Minibinder variants against the major cold shock protein

Target, the major cold shock protein: MTQGTVKWFNAEKGYGFISQDNGPDVFAHFSAIQSDGFKSLNEGDKVMFNIEEGQRGLQAVNITTLA

Starting minibinder: DRALRFLREQFEDLSPDQLDQFLRYMARRPIDGREILEEAIEEAEDLPEEVAREARELIERYFGDEGSAEERFRRYRQFMRYHLGLQ

Co-folded model of the target and the binder:
């Protein structure tokens, strides 16, 4: 589980990037957001997530916003 | 051209800085970047099959994985500028 800050997220396109303190920015797709309602992120949100490498490469999964 | 317009629509709401970051991501990971565009084609409900095929051909032609990441970034950015009219 990794913590990061949402660098930007375009709600219309459904993707953006999360910054890390000691790592590269990580691609974030809206489908990876853990929410019962509207799946979006806001610039500056603190989030927890995992990083997975698959056929589509390195991206954030299980994204949860922190209070 | 409907295929070019479709591709332009995938990027036109991004700011110049957001587009740059996405193109650099795509240049470093071209397969991942192309998959995002392919998903947009598959999710388009009213896209004629011929337009979808043309869009896939444009993706293959202009978003290839040849060269260094920097060479790919320059090529992708030129496509945005000269064929899609962005930036």

All structures and effects described here came from computational prediction, and none was measured.

1. E39N was predicted to make the binder less potent at binding the target than the starting design. Binder E39, in helix 3, had formed a salt bridge with target R56. Asparagine is shorter and uncharged, so the loss of that pairing was a plausible cause, although the mutant could not be placed on the target reliably enough to read its contacts. The starting design remained the incumbent.

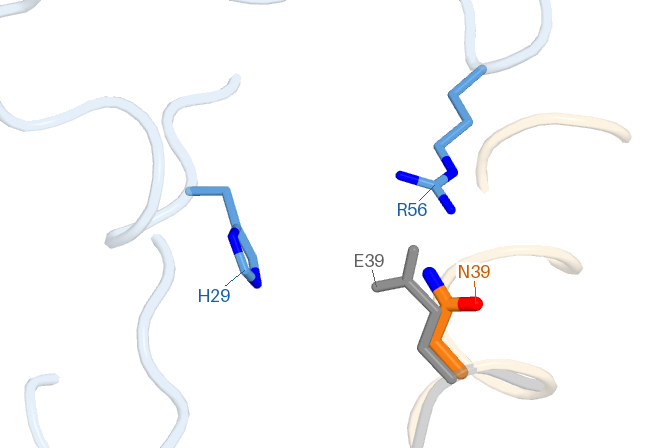
E39N laid onto the earlier design's pose near target H29 and R56, with the old side chain in gray, the new one in orange and target residues in blue. Dashes in these pictures mark polar contacts in a single prediction; only those that persist from model to model count as bonds in the text.

2. E43R improved predicted binding. Binder E43, also in helix 3, had no consistent contact with the target, and the arginine only grazed target E12 and K13. Hydrogen bonds appeared elsewhere, from binder Y25 to target Q59 and from binder E39 to target H29. A positive side chain may have suited the neighborhood of target E12 better than a negative one, helping the rest of the interface settle. This mutant became the incumbent.

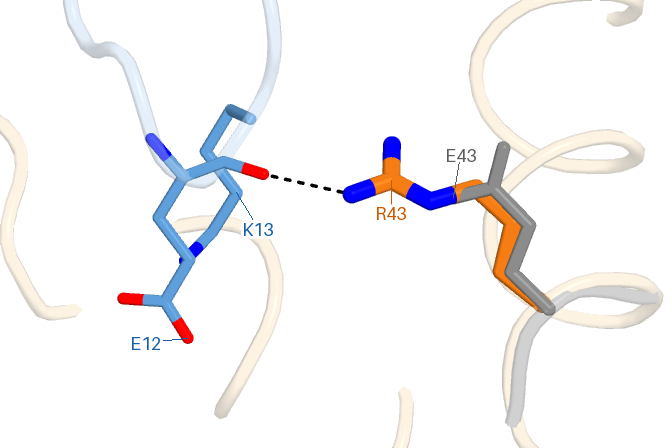
E43R beside target E12 and K13, with the old binder laid onto the new pose.

3. R28M was computed to be strongly unfavorable for binding. Binder R28, in helix 2, had made only glancing contact with target R56, and the methionine mutant had no dependable bound arrangement. So small a contact did not explain so large a loss. The arginine may have mattered to the binder's own structure or charge balance, and it was retained.

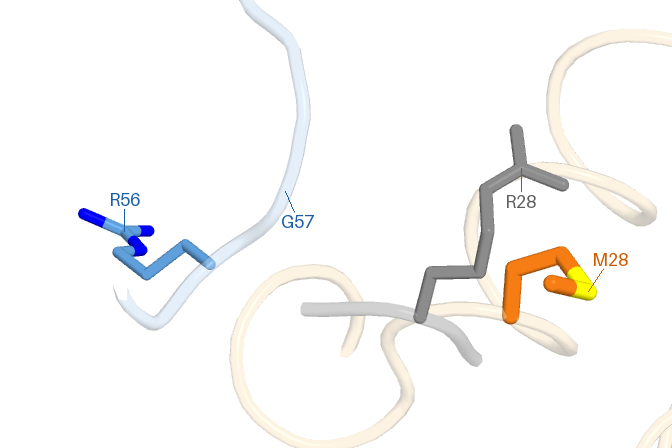
R28M in the binder, shown with target R56 and G57.

4. The E9I mutation greatly decreased the binder's predicted affinity for the target. In the incumbent, E9 of helix 1 only brushed target K13, and with isoleucine there the binder's placement became uncertain. Replacing a charged side chain with a branched hydrocarbon could have been costly at a polar edge of the interface, but the contacts gave no clear reason. The mutation was dropped.

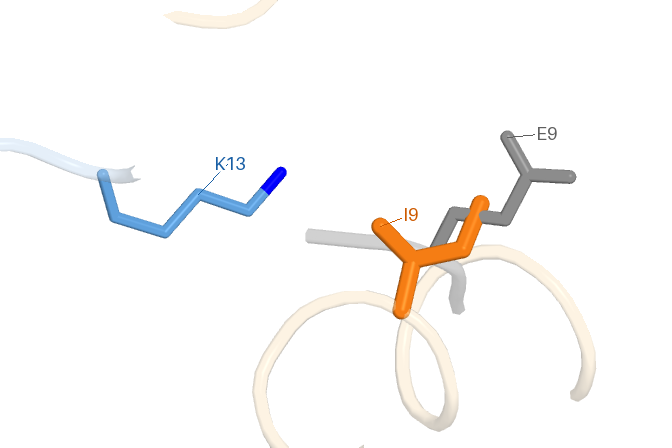
E9I in the binder, shown with target K13.

5. Following R29Y, the binder was expected to bind the target more strongly. Binder R29, in the loop between helices 2 and 3, had hydrogen-bonded to target Q59, whereas the tyrosine lay against target G57 and L58. Binder D32 picked up a hydrogen bond to target Q59 and contact with target R56, and binder E35 gained a salt bridge to that arginine, although binder I36 lost its packing against target H29. A neutral ring probably suited the exposed backbone around the glycine, while also removing a positive charge near target R56. R29Y was carried forward alongside E43R.

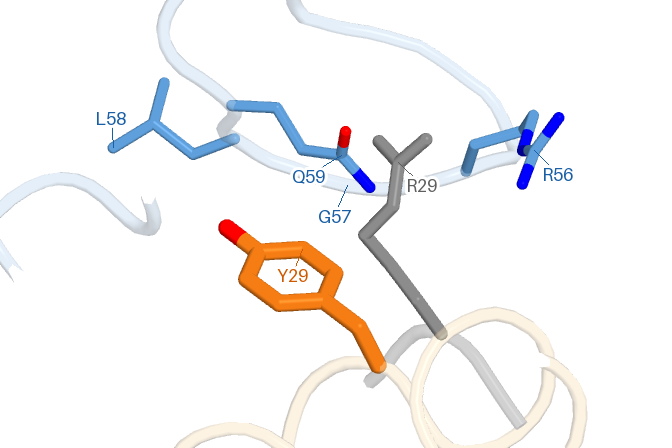
R29Y and the target segment comprising R56, G57, L58 and Q59.

6. Q21Y left the binder, as modelled, far less potent at binding than the incumbent. Binder Q21, in helix 2, had rested against target K7 and F17 while hydrogen-bonding to target W8 and D25. No trustworthy complex emerged for the mutant. A glutamine amide can donate and accept hydrogen bonds in a small space, and the bulky tyrosine presumably could not reproduce that geometry. Q21 stayed.

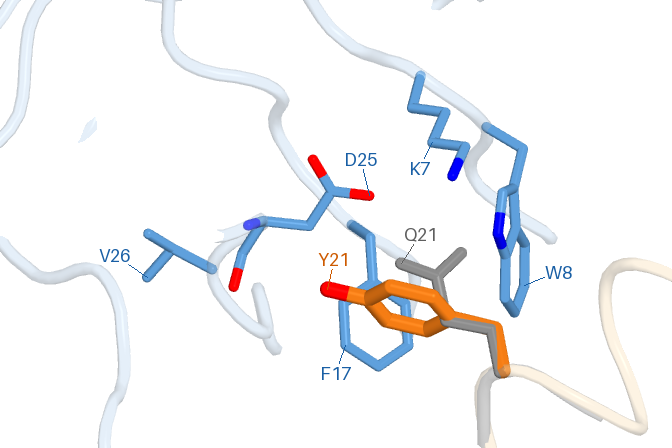
Q21Y laid onto the earlier design's pose, among target K7, W8, F17, D25 and V26.

7. Q21F sharply weakened predicted binding. Phenylalanine has no side-chain group that could replace the glutamine's hydrogen bonds to target W8 and D25, and again the binding mode was unresolved. Together with Q21Y, this suggested that the nearby aromatic residues of the target did not make binder position 21 a good home for another ring. The incumbent was unchanged.

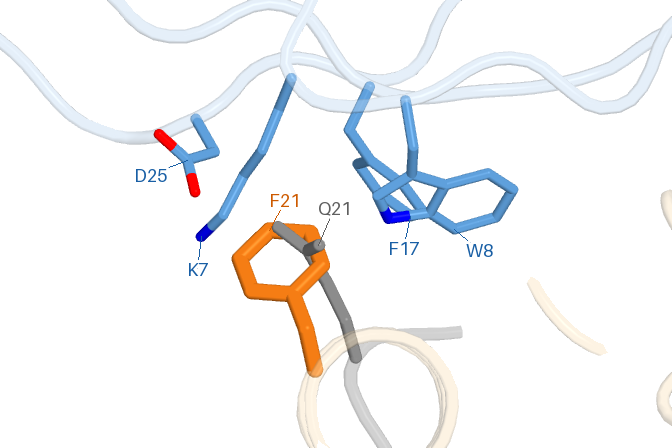
Q21F among target K7, W8, F17 and D25.

8. E39L had an unfavorable computed effect on binding. In the incumbent, E39 hydrogen-bonded to target H29, which the leucine scarcely reached. New packing of binder L14 against target Y15 and binder I36 against target H29 did not make up the difference. Since both asparagine and leucine fell short here, the position appeared to need the reach and charged, hydrogen-bond-accepting tip of glutamate. E39 was kept.

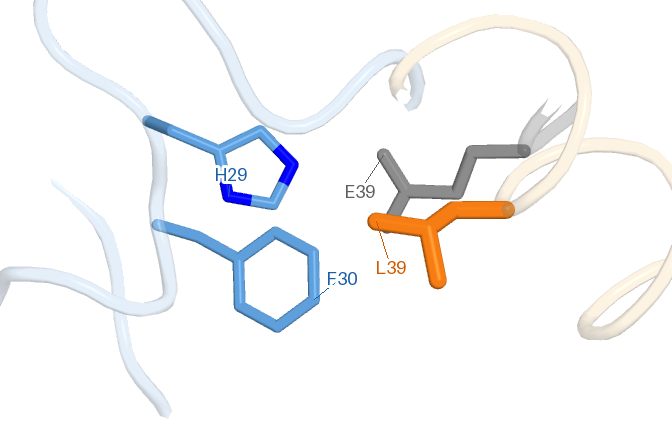
E39L in the binder, shown with target H29 and F30.

9. The Y25V mutation caused a large decrease in predicted affinity. Binder Y25, in helix 2, had packed against target F17 and F27 and hydrogen-bonded to target Q59. The valine mutant could not be positioned with confidence. Valine is hydrophobic, but it was probably too short to cover the phenylalanines, and it has no hydroxyl to offer the glutamine. The mutation was set aside.

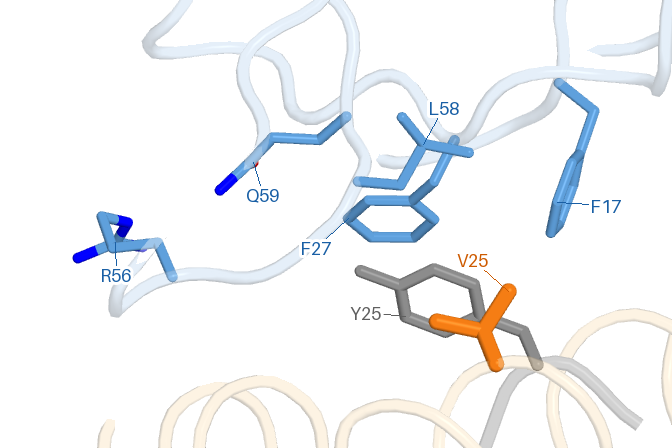
Y25V with target F17, F27, R56, L58 and Q59.

10. Following Y25I, the binder was predicted to bind much more weakly. Isoleucine is slightly larger than valine, yet it too yielded no reliable picture of the complex. Both side chains branch close to the backbone and lack a flat ring and a polar tip. The likely lesson was that hydrophobicity alone could not replace the fit of tyrosine to target F17, F27 and Q59, although neither mutant separated the ring's contribution from the hydroxyl's. Y25 remained in the incumbent.

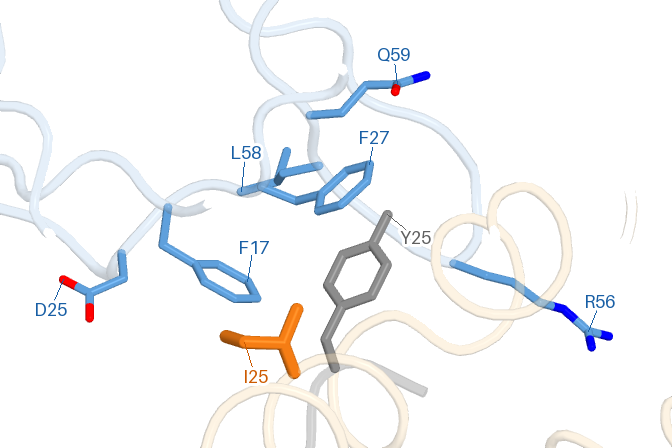
Y25I with target F17, D25, F27, R56, L58 and Q59.

11. F11K was predicted to render the binder far less potent at binding than the incumbent. Binder F11, in helix 1, had only marginal contact with target K13, and the mutant's position on the target was uncertain. The direct contact did not account for the size of the loss. Lysine may have disrupted hydrophobic packing within the binder or brought an unwelcome positive charge toward target K13. F11 was retained.

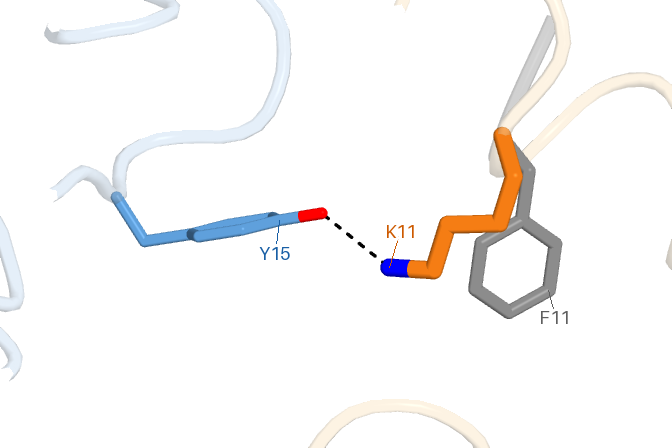
F11K in the binder, shown with target Y15.

12. Q18Y severely weakened modelled binding. Binder Q18, in helix 2, had lain against target W8, and the tyrosine mutant gave no well-defined complex. Aromatic rings can stack on tryptophan, but only with enough room and a suitable angle. The slimmer, more flexible glutamine may have fitted where a rigid ring could not. The incumbent stood.

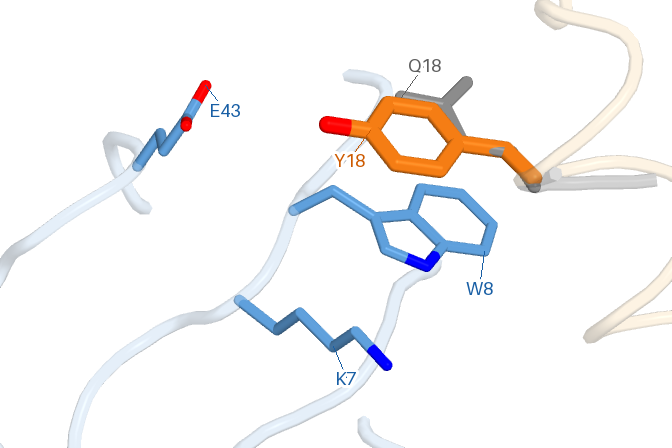
Q18Y with the target's K7, W8 and E43.

13. For binding to the target, Q21E was predicted to be unfavorable. The glutamate preserved the packing against target K7 and F17 and the hydrogen bond to target W8, and it added a salt bridge to target K7. However, the hydrogen bond to target D25 gave way to a close approach of negative charges, which apparently outweighed the new pairing. The loss was milder than with either aromatic replacement, consistent with a site sensitive to both shape and the presence of a hydrogen-bond donor. Binder Q21 was kept.

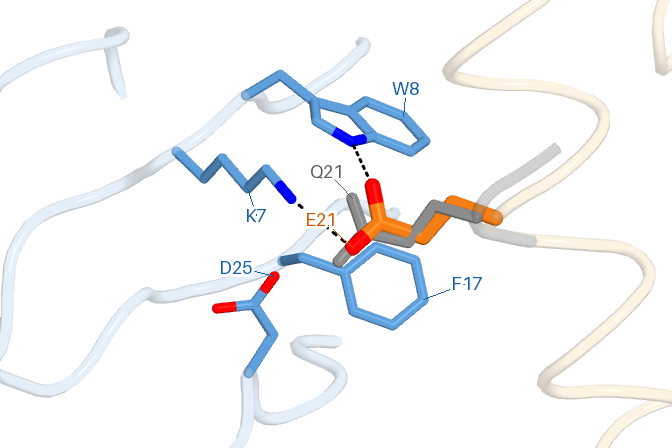
Q21E among target K7, W8, F17 and D25.

14. The I36W mutation decreased the binder's expected affinity. Binder I36, in helix 3, had contacted both Y15 and F27 of the target, while the tryptophan kept only Y15. The larger side chain thus engaged less of the aromatic patch, perhaps because its broad ring could not enter the space that isoleucine occupied. The mutation was not carried forward.

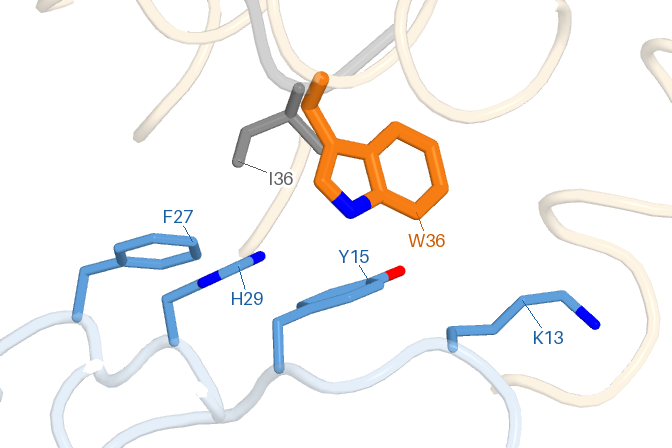
I36W with target K13, Y15, F27 and H29.

15. After F22L, the binder was computed to bind more strongly. Binder F22, in helix 2, had packed against target Y15 and F27, and the leucine retained only Y15. Elsewhere, binder E39 gained packing against target H29, and a backbone hydrogen bond from binder E9 to target K13 disappeared. These changes did not clearly explain the gain, though a smaller hydrophobic side chain may have let the neighboring helices sit more comfortably on the target. The incumbent became E43R+R29Y+F22L.

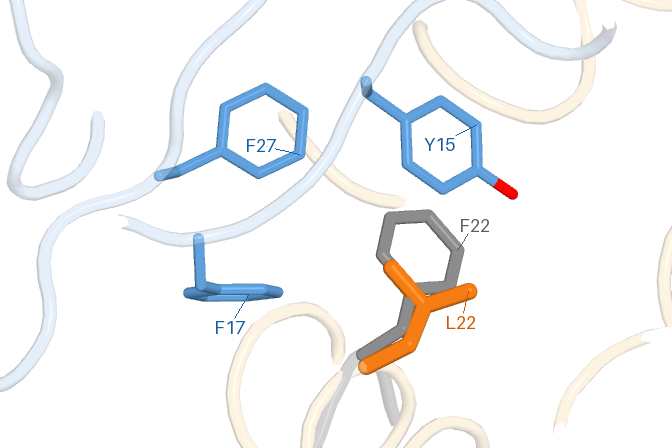
F22L with target Y15, F17 and F27.

16. D32A was predicted to make the binder more potent at binding than the incumbent. Binder D32, in helix 3, had packed against target R56 and formed a salt bridge with it, while hydrogen-bonding to target Q59 and the backbone of target G57. Alanine kept only the packing. In exchange, binder Y25 gained a hydrogen bond to the backbone of target R56, binder Y29 came against that same residue, and binder I31 met target Q55. Burying a carboxylate means stripping away its water, so the aspartate may have cost more than its bonds returned, and the small alanine may have let the target loop draw closer. D32A joined the incumbent.

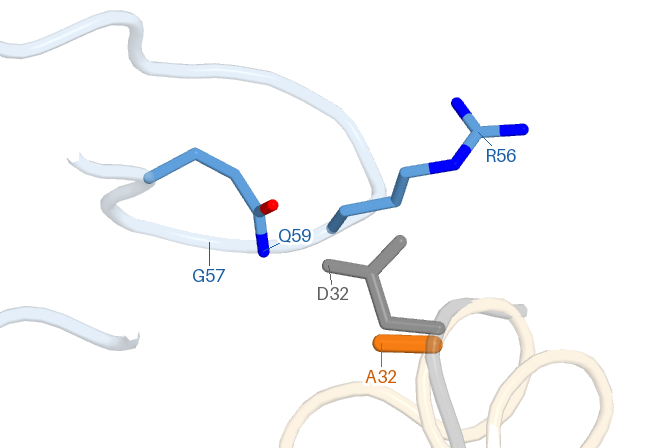
D32A with target R56, G57 and Q59.

17. E9Q had essentially no effect on predicted binding. Binder E9 had been just in touch with target K13, and the glutamine made a backbone hydrogen bond to it, with no evident benefit. Set beside E9I, this suggested that the negative charge was dispensable as long as the side chain stayed polar and well suited to a helix. The incumbent kept E9.

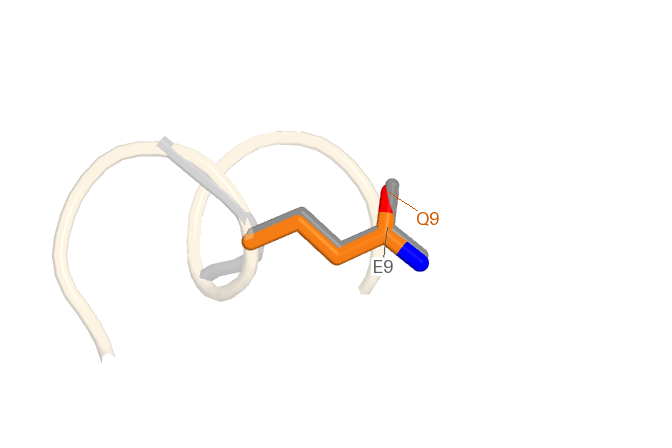
E9Q in the binder, with no target residue near enough to be drawn.

18. L22R was strongly unfavorable for modelled binding. Like the leucine, the arginine packed against target Y15, and it added a hydrogen bond to that residue. However, binder D13 lost its hydrogen bond to target N10, binder Q21 its packing against target K7, and binder E35 its packing against target R56. A long, charged side chain where phenylalanine and leucine had both been accommodated seemed to disturb the fit across the interface. L22 was retained.

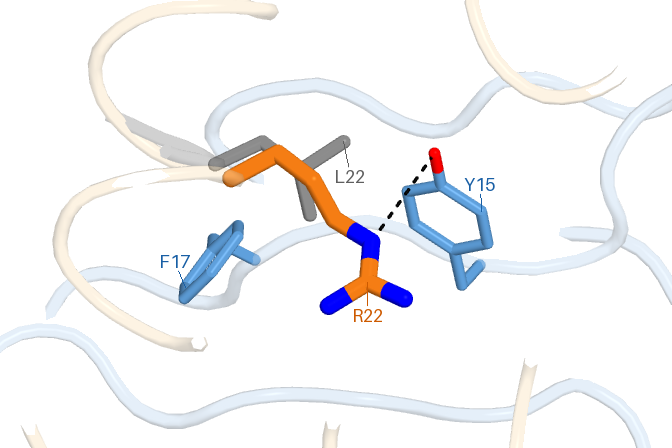
L22R with target Y15 and F17.

The best design overall was F22L+R29Y+D32A+E43R. It was predicted to bind far better than the starting design, and its interface was modelled with confidence.

Final sequence: DRALRFLREQFEDLSPDQLDQLLRYMARYPIAGREILEEAIERAEDLPEEVAREARELIERYFGDEGSAEERFRRYRQFMRYHLGLQ

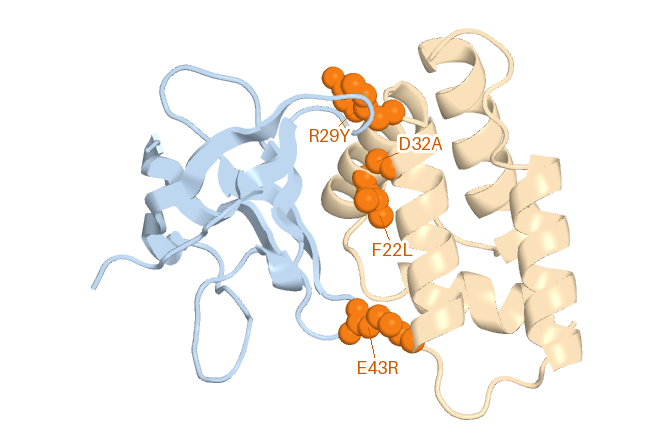
The whole final complex, with the target in pale blue, the binder in pale orange and the side chains that differ from the start as orange spheres.

The predictions favored a binder that covered the target's aromatic face, W8, Y15, F17 and F27, with side chains of closely matched size. Binder helix 2 carried much of this interface: glutamine at 18 against target W8, glutamine at 21 bonding to target W8 and D25, a moderately sized hydrophobic leucine at 22 against target Y15, and tyrosine at 25 spanning target F17 and F27 while bonding to target Q59 and the R56 backbone. Binder I36 and L14 completed the cover, although L14 was never varied.

Along the target's Q55 to G57 loop, the predictions favored tyrosine at binder position 29 and a small, neutral alanine at 32, with binder I31 adding packing and binder E35 supplying the salt bridge to target R56. Farther along helix 3, they favored glutamate at 39 for target H29 and arginine at 43, which in the final complex hydrogen-bonded to the backbone of target E12 and K13. Binder position 9 accepted either glutamate or glutamine.

The binder changes that the predictions disfavored were aromatic rings at 18 or 21, a negative charge at 21, arginine at 22, valine or isoleucine at 25, tryptophan at 36, and asparagine or leucine at 39. E9I, F11K and R28M were also predicted to be very costly, so a residue with little target contact was not necessarily free to change. Nor did an added salt bridge or hydrogen bond guarantee a predicted gain, since the fit of the surrounding interface appeared to matter more than any single new bond.